# Side-chain changes in a nanobody designed against a bacterial NIPSNAP domain-containing protein

Target sequence: MPFMLVRLECKYGKTQEFQEIMSHLVPVLEKNGWRLHGAYQNSIGRLNRCYDLWEMPDANAVRSVLEVAGKDPEFSEWSKGLGDCLEEEELEFMTELPYSILARERCVFFYVCARTEIFTPAGE

Starting nanobody (VHH) sequence: EVQLVESGGGLVQPGRSLTLSCAASGFIFDKVHMGWYRQAPGKQRELVAAILSGLIIYADSVKGRFTISRDNAKNSIYLQMNSLRPEDTALYYCAAPEFLLGPPYWGQGTQVTVSS

Predicted structure:
């Protein structure tokens, strides 16, 4: 199951505005198949840095969500403000490891719990 | 100021190849997500291929025929289009969103026409 970690550097004084924008973008993304597992802001260390962890059903979900979101009027309007709030962005694509809290919280008996029922890998 | 300049379009016969180029300026190239889109007359613009960090995505209709690539030294991306078909006829745009969820910067487009 692919995960996308997004590291975001907010411009000084713009973290609240960034969070407001995201509050409008996240519902559109989740409606279309992305799942936000966590969104975090540094309390200590590099200030104005945020991390968003997204679960993706597959690589096509990145393409399909970008196409659909770009046509959503509310998403398009709110996304225009990101350039005023963000200084830098970096993406990493990753796989969940077996000792992860989410992996351990799934039922160990062949993943019969609801989390994996709909997102079982295709053809497996 | 961000600028994207496409080149390499033209009129070609079916089965032939073309290479599109997109030169970018005005941002840090190696941290930008870039892609190729196309719009045929009377149709909506669609994604053709994109590079998002290390992830490469293709539209299903072009998989196996088209290849996107990136040259950071020249601040450019390319689209190698092989085995062209008449349905590939479109205005091809380079796009670069500064941020993944943000609106992309667009080039002016380069026309690709595939016909006998």
């Amino acid at each position: 199951m692919p995960f996308m970690l997004v590291r975001l550097e907010c411009k000084y004084g713009k973290t609240q505005e960034f969070q407001e924008i995201m509050s409008h973008l996240v519902p559109v993304l989740e409606k279309n198949g992305w799942r936000l597992h966590g969104a975090y802001q540094n309390s200590i260390g590099r200030l104005n840095r945020c991390y968003d962890l997204w679960e993706m059903p597959d690589a096509n979900a990145v393409r399909s969500v970008l196409e659909v979101a770009g046509k959503d009027p509310e998403f398009s309007e709110w996304s225009k403000g990101l350039g005023d709030c963000l200084e830098e962005e970096e993406l990493e694509f990753m796989t969940e490891l077996p000792y992860s809290i989410l992996a351990r919280e799934r039922c160990v008996f062949f993943y019969v719990c609801a989390r994996t029922e709909i997102f079982t890998p295709a053809g497996e | 100021e961000v600028q994207l300049v496409e080149s390499g379009g033209g009129l070609v016969q079916p089965g032939r190849s073309l290479t599109l180029s997109c030169a970018a300026s005005g941002f840090i190239f190696d941290k930008v997500h870039m892609g190729w889109y196309r719009q045929a007359p009377g149709k909506q613009r669609e994604l053709v291929a994109a590079i998002l960090s290390g992830l490469i995505i293709y539209a299903d209709s072009v998989k196996g025929r088209f290849t996107i690539s990136r040259d950071n030294a020249k601040n450019s991306i390319y689209l190698q289009m092989n085995s062209l078909r008449p349905e590939d006829t479109a205005l091809y745009y380079c796009a670069a969103p500064e941020f993944l969820l943000g609106p992309p910067y667009w080039g002016q487009g380069t026309q690709v026409t595939v016909s006998s």

The site on the NIPSNAP domain-containing protein spans helices and strands. The target's helices supply nonpolar residues such as Met22, Leu25, Val62 and Phe75, along with Arg63 and Lys80. Its strands supply an acidic run, Glu87 to Glu89, and the nonpolar Met4, Leu91 and Phe93. The starting binder meets this surface with all three complementarity-determining regions (CDRs) and part of its framework.

All structures and outcomes are computed, not measured experimentally. Numbering is sequential along each chain and follows no antibody scheme. Each variant makes one change to the best binder so far, called the baseline.

## 1. Tyrosine 58 to isoleucine

Binder Tyr58, in CDR2, has no stable contact with the target. With isoleucine here, the binder is predicted to grip about as well as the baseline. Ile58 also makes no lasting contact, and binder Ser53 loses its hydrogen bond to the backbone of target Leu91 at no evident cost.

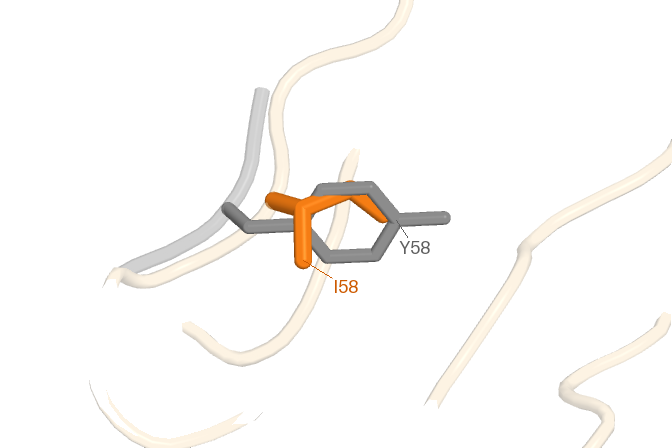
Tyrosine 58 to isoleucine, with the old side chain gray and the new one orange; target residues, blue in close-ups, are too distant to appear. Here and below, any dashes link polar atoms that lie close in one sampled model; the text counts only contacts that most of the models share.

## 2. Serine 53 to leucine

Binder Ser53, in CDR2, rests against target Leu91 and hydrogen-bonds to its backbone. The change to leucine is predicted to be neutral. Leu53 contacts target Leu91 and Phe93. Binder His33 leaves target Glu89 and Leu91 to hydrogen-bond with target Arg63, which binder Ala50 now also touches. These gains and losses may cancel.

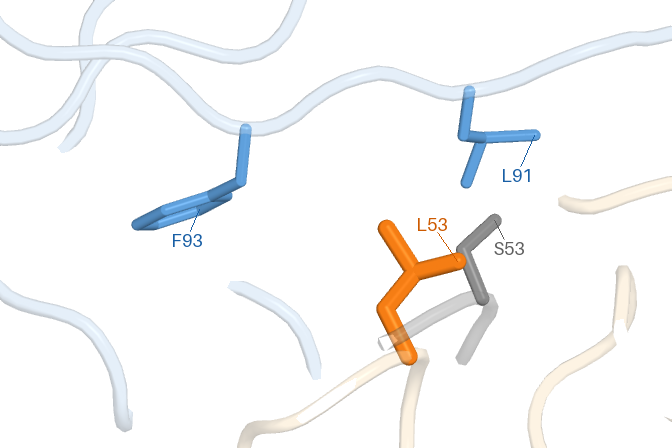
Serine 53 to leucine, with target Leu91 and Phe93.

## 3. Isoleucine 57 to leucine

Binder Ile57, in CDR2, only grazes the helical target residues Ala59, Val62 and Arg63. Compared with the baseline, the leucine variant shows a gain in predicted affinity, and it is carried forward. Leu57 packs against those same residues, although binder Ser53 loses its hydrogen bond to target Leu91. The two side chains are isomers, so the gain probably reflects shape: branching farther from the backbone may fit this helix better.

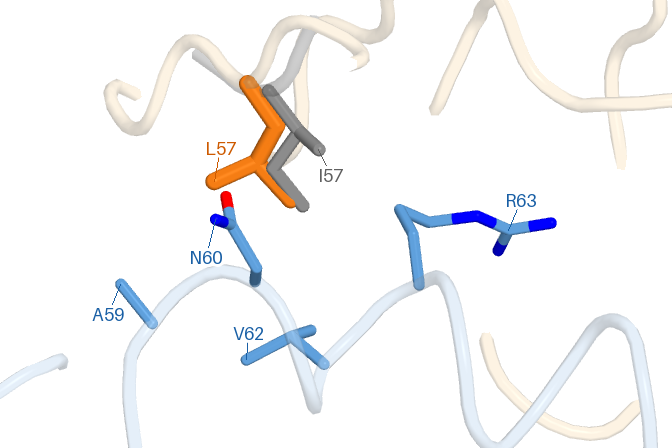
Isoleucine 57 to leucine, with target Ala59, Asn60, Val62 and Arg63.

## 4. Proline 97 to leucine

Binder Pro97, in CDR3, makes no persistent target contact. Leucine improves modelled engagement over the baseline and is retained. Leu97 has no stable contact either, so the contacts do not explain the gain. Removing proline's backbone constraint may let the loop settle more favorably.

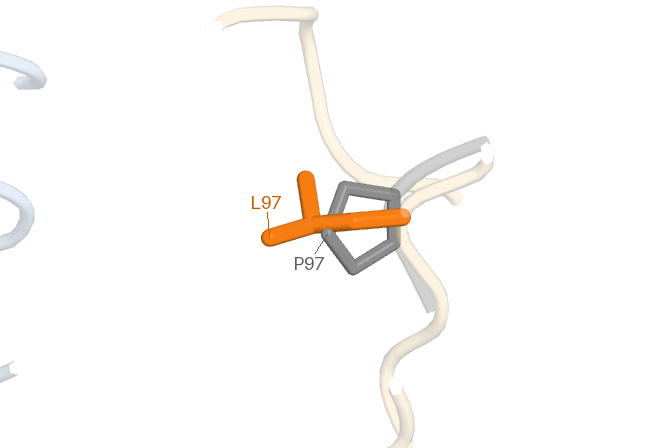
Proline 97 to leucine, with no target residue near enough to draw.

## 5. Histidine 33 to tyrosine

Binder His33, in CDR1, hydrogen-bonds to target Glu89 and lies against target Leu91. Taken on its own, tyrosine appears neutral for predicted binding, and histidine stays. Tyr33 keeps both interactions, plausibly because it too combines a ring with a hydrogen-bond donor.

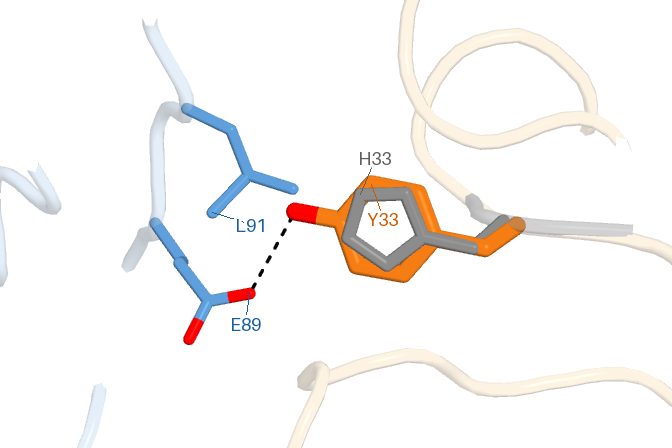
Histidine 33 to tyrosine, with target Glu89 and Leu91.

## 6. Leucine 55 to asparagine

Binder Leu55, in CDR2, sits against target Phe93. With asparagine, the binder is predicted to grip far worse than the baseline. The pose shifts, placing Asn55 against target Glu92 and Phe93, and binder Ser53 against target Glu90. Binder Lys31 loses its salt bridge to target Glu88, binder Leu47 its backbone hydrogen bond to target Glu67, and binder Leu100 its contact with target Trp34. A polar amide probably partners the aromatic ring too poorly to hold the original pose.

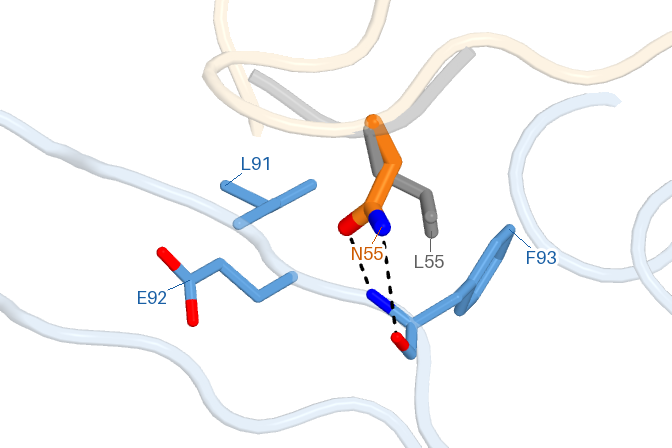
Leucine 55 to asparagine, with the old binder overlaid on the new pose beside target Leu91, Glu92 and Phe93.

## 7. Phenylalanine 99 to valine

Binder Phe99, in CDR3, covers target Gly83 and the stretch from Leu86 to Glu89. The change to valine is computed to be a major setback. No reliable pose emerges, so new contacts cannot be assigned. Valine is probably too small to span the surface that the ring covers.

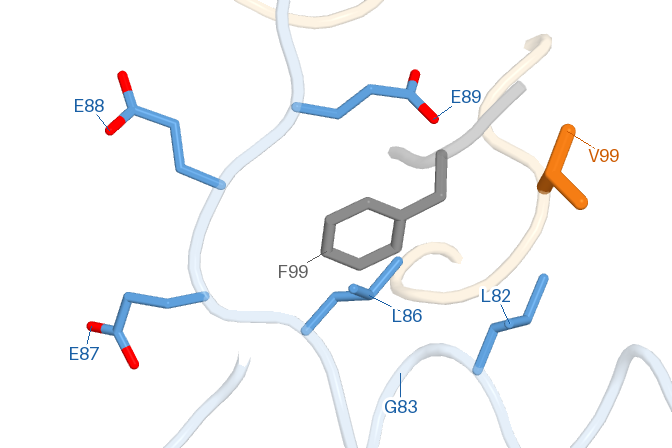
Phenylalanine 99 to valine, overlaid on the earlier pose, with target Leu82, Gly83 and Leu86 to Glu89.

## 8. Serine 53 to threonine

In the current baseline, binder Ser53 only brushes target Leu91 and Phe93. The threonine variant shows essentially no change in predicted affinity. Thr53 makes marginal contact with target Leu91, suggesting that its extra methyl group adds little.

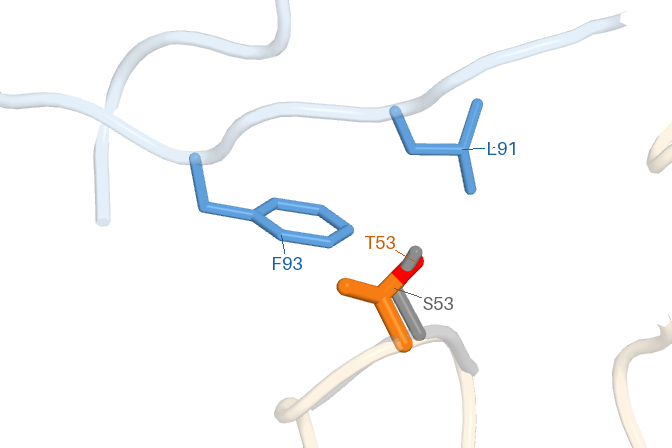
Serine 53 to threonine, with target Leu91 and Phe93.

## 9. Leucine 100 to glutamine

Binder Leu100, in CDR3, contacts target Met4, Trp34 and Leu91, and its backbone hydrogen-bonds to target Glu89. With glutamine, modelled engagement is comparable to the baseline. Gln100 keeps all but the Trp34 contact. Binder Leu52 gains target Leu91 and binder Leu55 gains target Met1, while binder Pro103 loses target Ser79. The tolerance may arise because the backbone bond needs no particular side chain and glutamine's methylene groups can still pack.

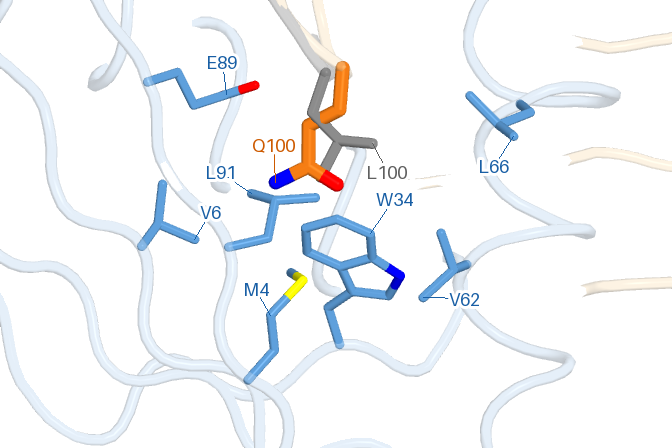
Leucine 100 to glutamine, with target residues including Met4, Trp34, Glu89 and Leu91.

## 10. Serine 53 to glycine

Binder Ser53 lies at the edge of contact with target Leu91 and Phe93. By itself, glycine appears to leave predicted binding unchanged. Gly53 has no stable target contact, which suggests that the serine side chain contributes little.

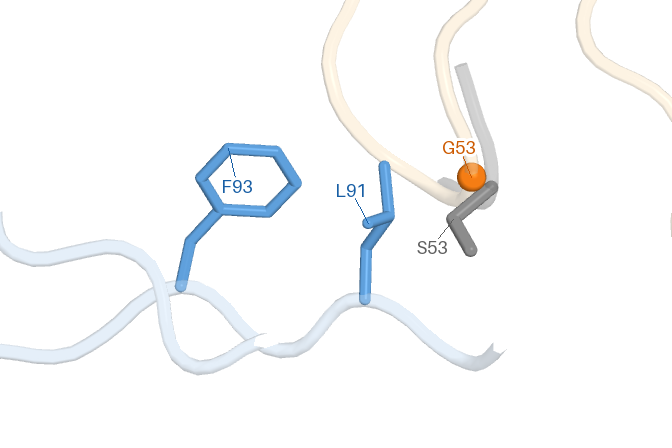
Serine 53 to glycine, with target Leu91 and Phe93.

## 11. Phenylalanine 99 to tryptophan

Binder Phe99 lies across target Gly83 and Leu86 to Glu89. With tryptophan, the binder is expected to grip about equally well, and phenylalanine stays. Trp99 covers the same residues. Together with the valine result, this suggests that a broad, flat side chain matters but that a larger ring adds nothing.

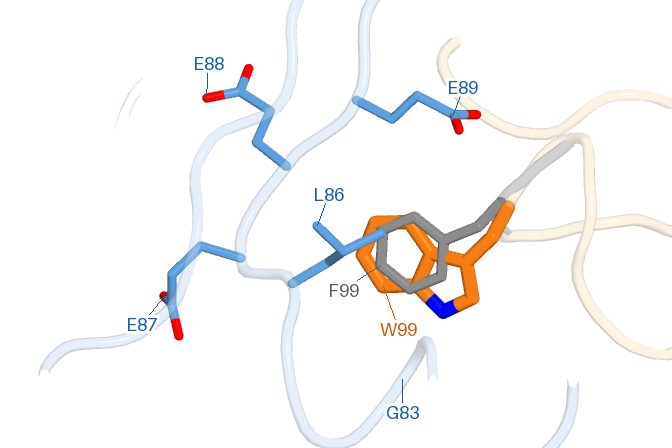
Phenylalanine 99 to tryptophan, with target Gly83 and Leu86 to Glu89.

## 12. Glycine 102 to glutamate

Binder Gly102, in CDR3, lightly touches target Ser79 and Leu82. Glutamate is predicted to make little difference. Glu102 only skims these residues and target Gly83, and its carboxylate apparently finds no partner.

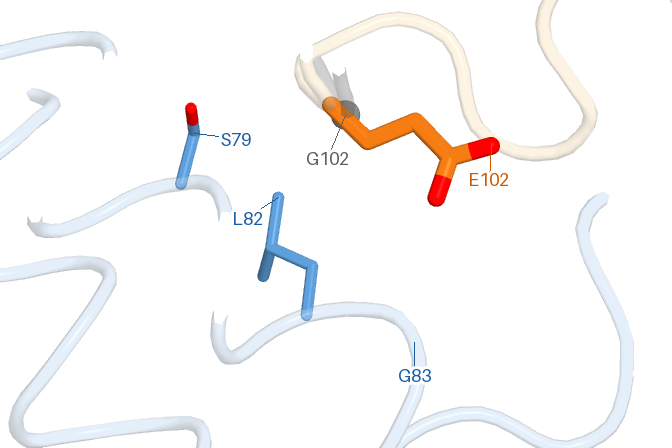
Glycine 102 to glutamate, with target Ser79, Leu82 and Gly83.

## 13. Leucine 55 to glutamine

Binder Leu55 leans on target Phe93. Relative to the baseline, the glutamine variant shows a large loss of predicted affinity. The pose shifts, and Gln55 scarcely reaches Phe93, which binder Leu52 now contacts. Binder Leu47 loses its backbone hydrogen bond to target Glu67, and binder Pro103 leaves target Ser79. Since amides of two lengths both fare poorly, polarity is the likelier cause.

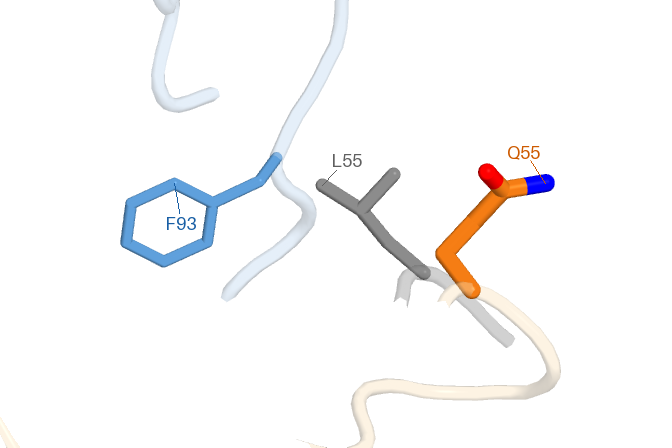
Leucine 55 to glutamine, with the old binder overlaid on the new pose beside target Phe93.

## 14. Leucine 101 to histidine

Binder Leu101, in CDR3, sits among target Met22, Leu25, Leu29, Trp34 and Phe75. Histidine sharply reduces modelled engagement relative to the baseline. His101 keeps target Met22, Leu29 and Trp34 but loses Leu25 and Phe75. A flat, polar ring probably fills this hydrophobic pocket poorly and is costly to remove from water.

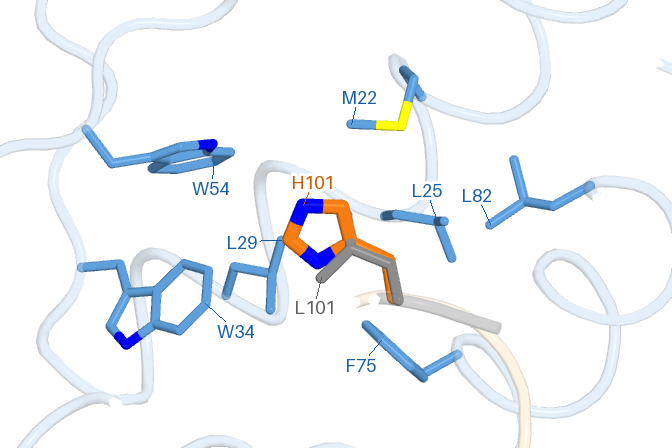
Leucine 101 to histidine, with target residues including Met22, Leu25, Leu29, Trp34 and Phe75.

## 15. Glycine 102 to alanine

Binder Gly102 makes only glancing contact with target Ser79 and Leu82. Taken alone, alanine appears to favor predicted binding, and it joins the baseline. Ala102 packs against target Leu82, while binder Gln44, Leu47 and Leu55 gain packing with target Lys71, Leu66 and Met1, respectively. A small nonpolar group seems to suit Leu82. Reduced flexibility alone is a weaker explanation, since glutamate also restricts the backbone and brings no gain.

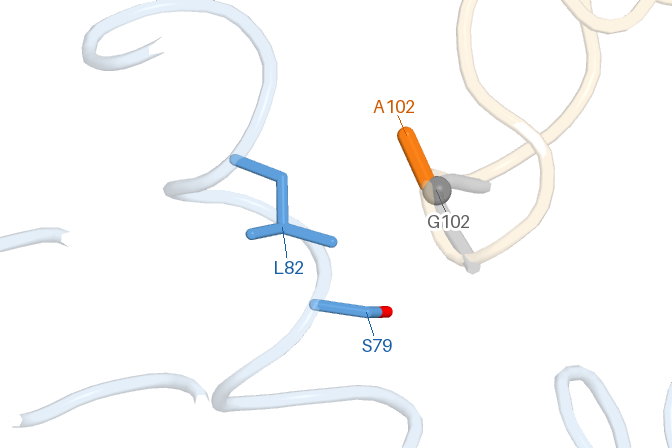
Glycine 102 to alanine, with target Ser79 and Leu82.

## 16. Histidine 33 to tyrosine

In the baseline carrying Ala102, binder His33 still hydrogen-bonds to target Glu89 and touches target Leu91. With tyrosine, the predicted grip is again about the same. Tyr33 preserves both interactions and adds packing against Glu89, evidently too little to matter.

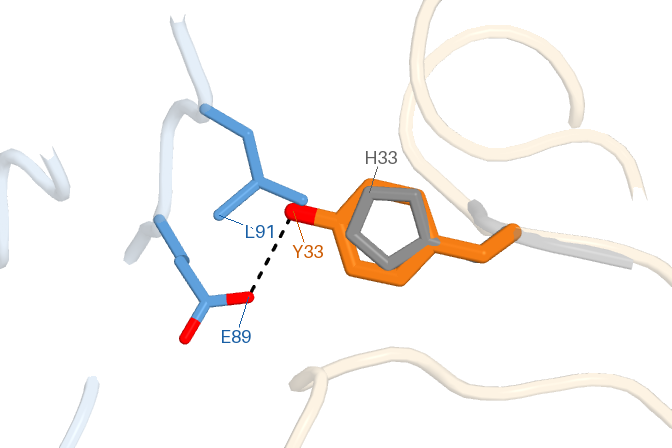
Histidine 33 to tyrosine, with target Glu89 and Leu91.

## 17. Proline 103 to asparagine

Binder Pro103, in CDR3, rests on the helical target residues Ser79 and Lys80. Asparagine is predicted to be a severe setback. The variant cannot be placed on the target with confidence. Proline's ring may both provide the contact and hold the loop in shape.

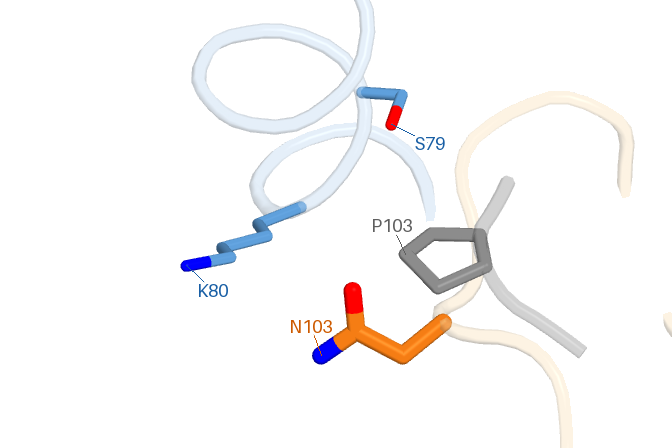
Proline 103 to asparagine, overlaid on the earlier pose, with target Ser79 and Lys80.

## 18. Serine 53 to alanine

Binder Ser53 now grazes only target Leu91. Against the baseline, the alanine variant shows no appreciable change in computed affinity. Ala53 brushes target Leu91 and Phe93, and binder Leu55 loses target Met1. The serine hydroxyl again seems dispensable.

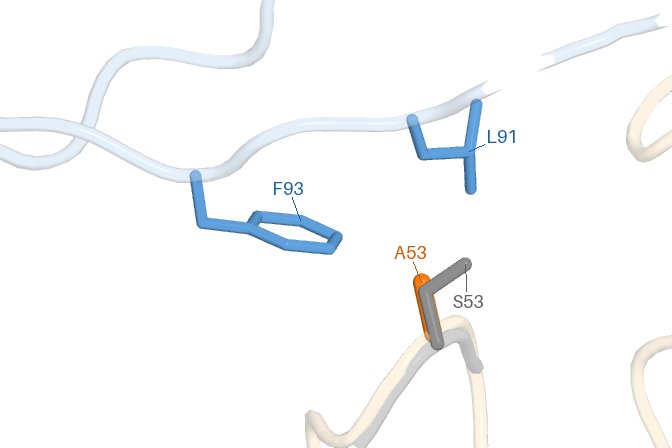
Serine 53 to alanine, with target Leu91 and Phe93.

## 19. Proline 103 to leucine

Binder Pro103 contacts target Ser79 and Lys80. With leucine, modelled engagement falls far below the baseline, and no dependable pose is found. Because polar and nonpolar replacements both fare badly, proline's compact shape or backbone constraint probably matters more than its hydrophobicity.

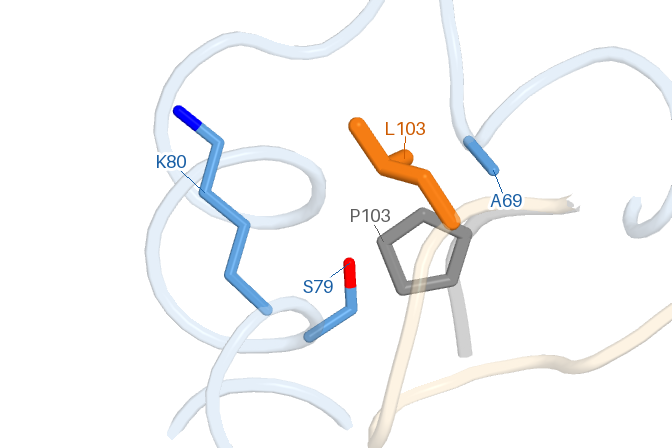
Proline 103 to leucine, overlaid on the earlier pose, with target Ala69, Ser79 and Lys80.

## Final design

The best design combines isoleucine 57 to leucine, proline 97 to leucine and glycine 102 to alanine. It is predicted to bind far better than the starting nanobody, and its interface is modelled with confidence.

Final sequence: EVQLVESGGGLVQPGRSLTLSCAASGFIFDKVHMGWYRQAPGKQRELVAAILSGLILYADSVKGRFTISRDNAKNSIYLQMNSLRPEDTALYYCAALEFLLAPPYWGQGTQVTVSS

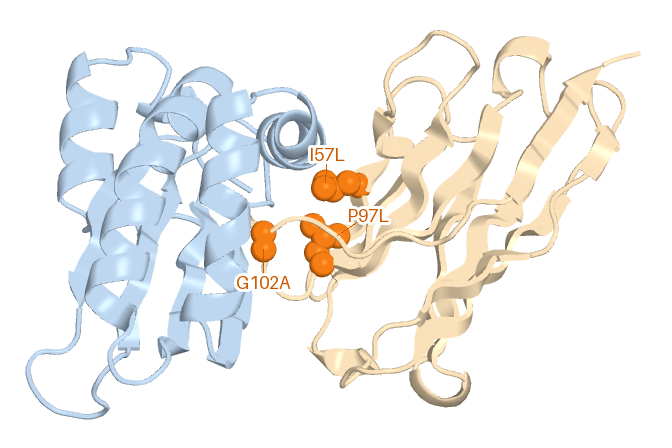
The final complex, with the target pale blue, the binder pale orange and side chains that differ from the start as orange spheres.

## What the predictions favor for this target

The predictions favor a largely nonpolar CDR3. Binder position 99 prefers an aromatic ring over target Gly83 and Leu86 to Glu89, and position 101 a leucine in the pocket around target Leu25, Trp34 and Phe75. Alanine suits binder position 102, beside target Leu82, and proline suits 103, against target Ser79 and Lys80. At binder position 97, leucine is favored over proline without any stable contact.

In CDR2, the predictions favor leucine at 55, against target Phe93, and at 57, against target Ala59, Val62 and Arg63. Binder positions 33, 53, 58 and 100 tolerate the replacements tried. The final model also keeps polar links to the acidic strand, from binder Lys31 to target Glu88 and from binder His33 and the Leu100 backbone to target Glu89, although no variant isolates their value.

The changes to avoid, according to the predictions, are polar amides at binder position 55, a small side chain such as valine at 99, a polar ring at 101 and replacement of the proline at 103.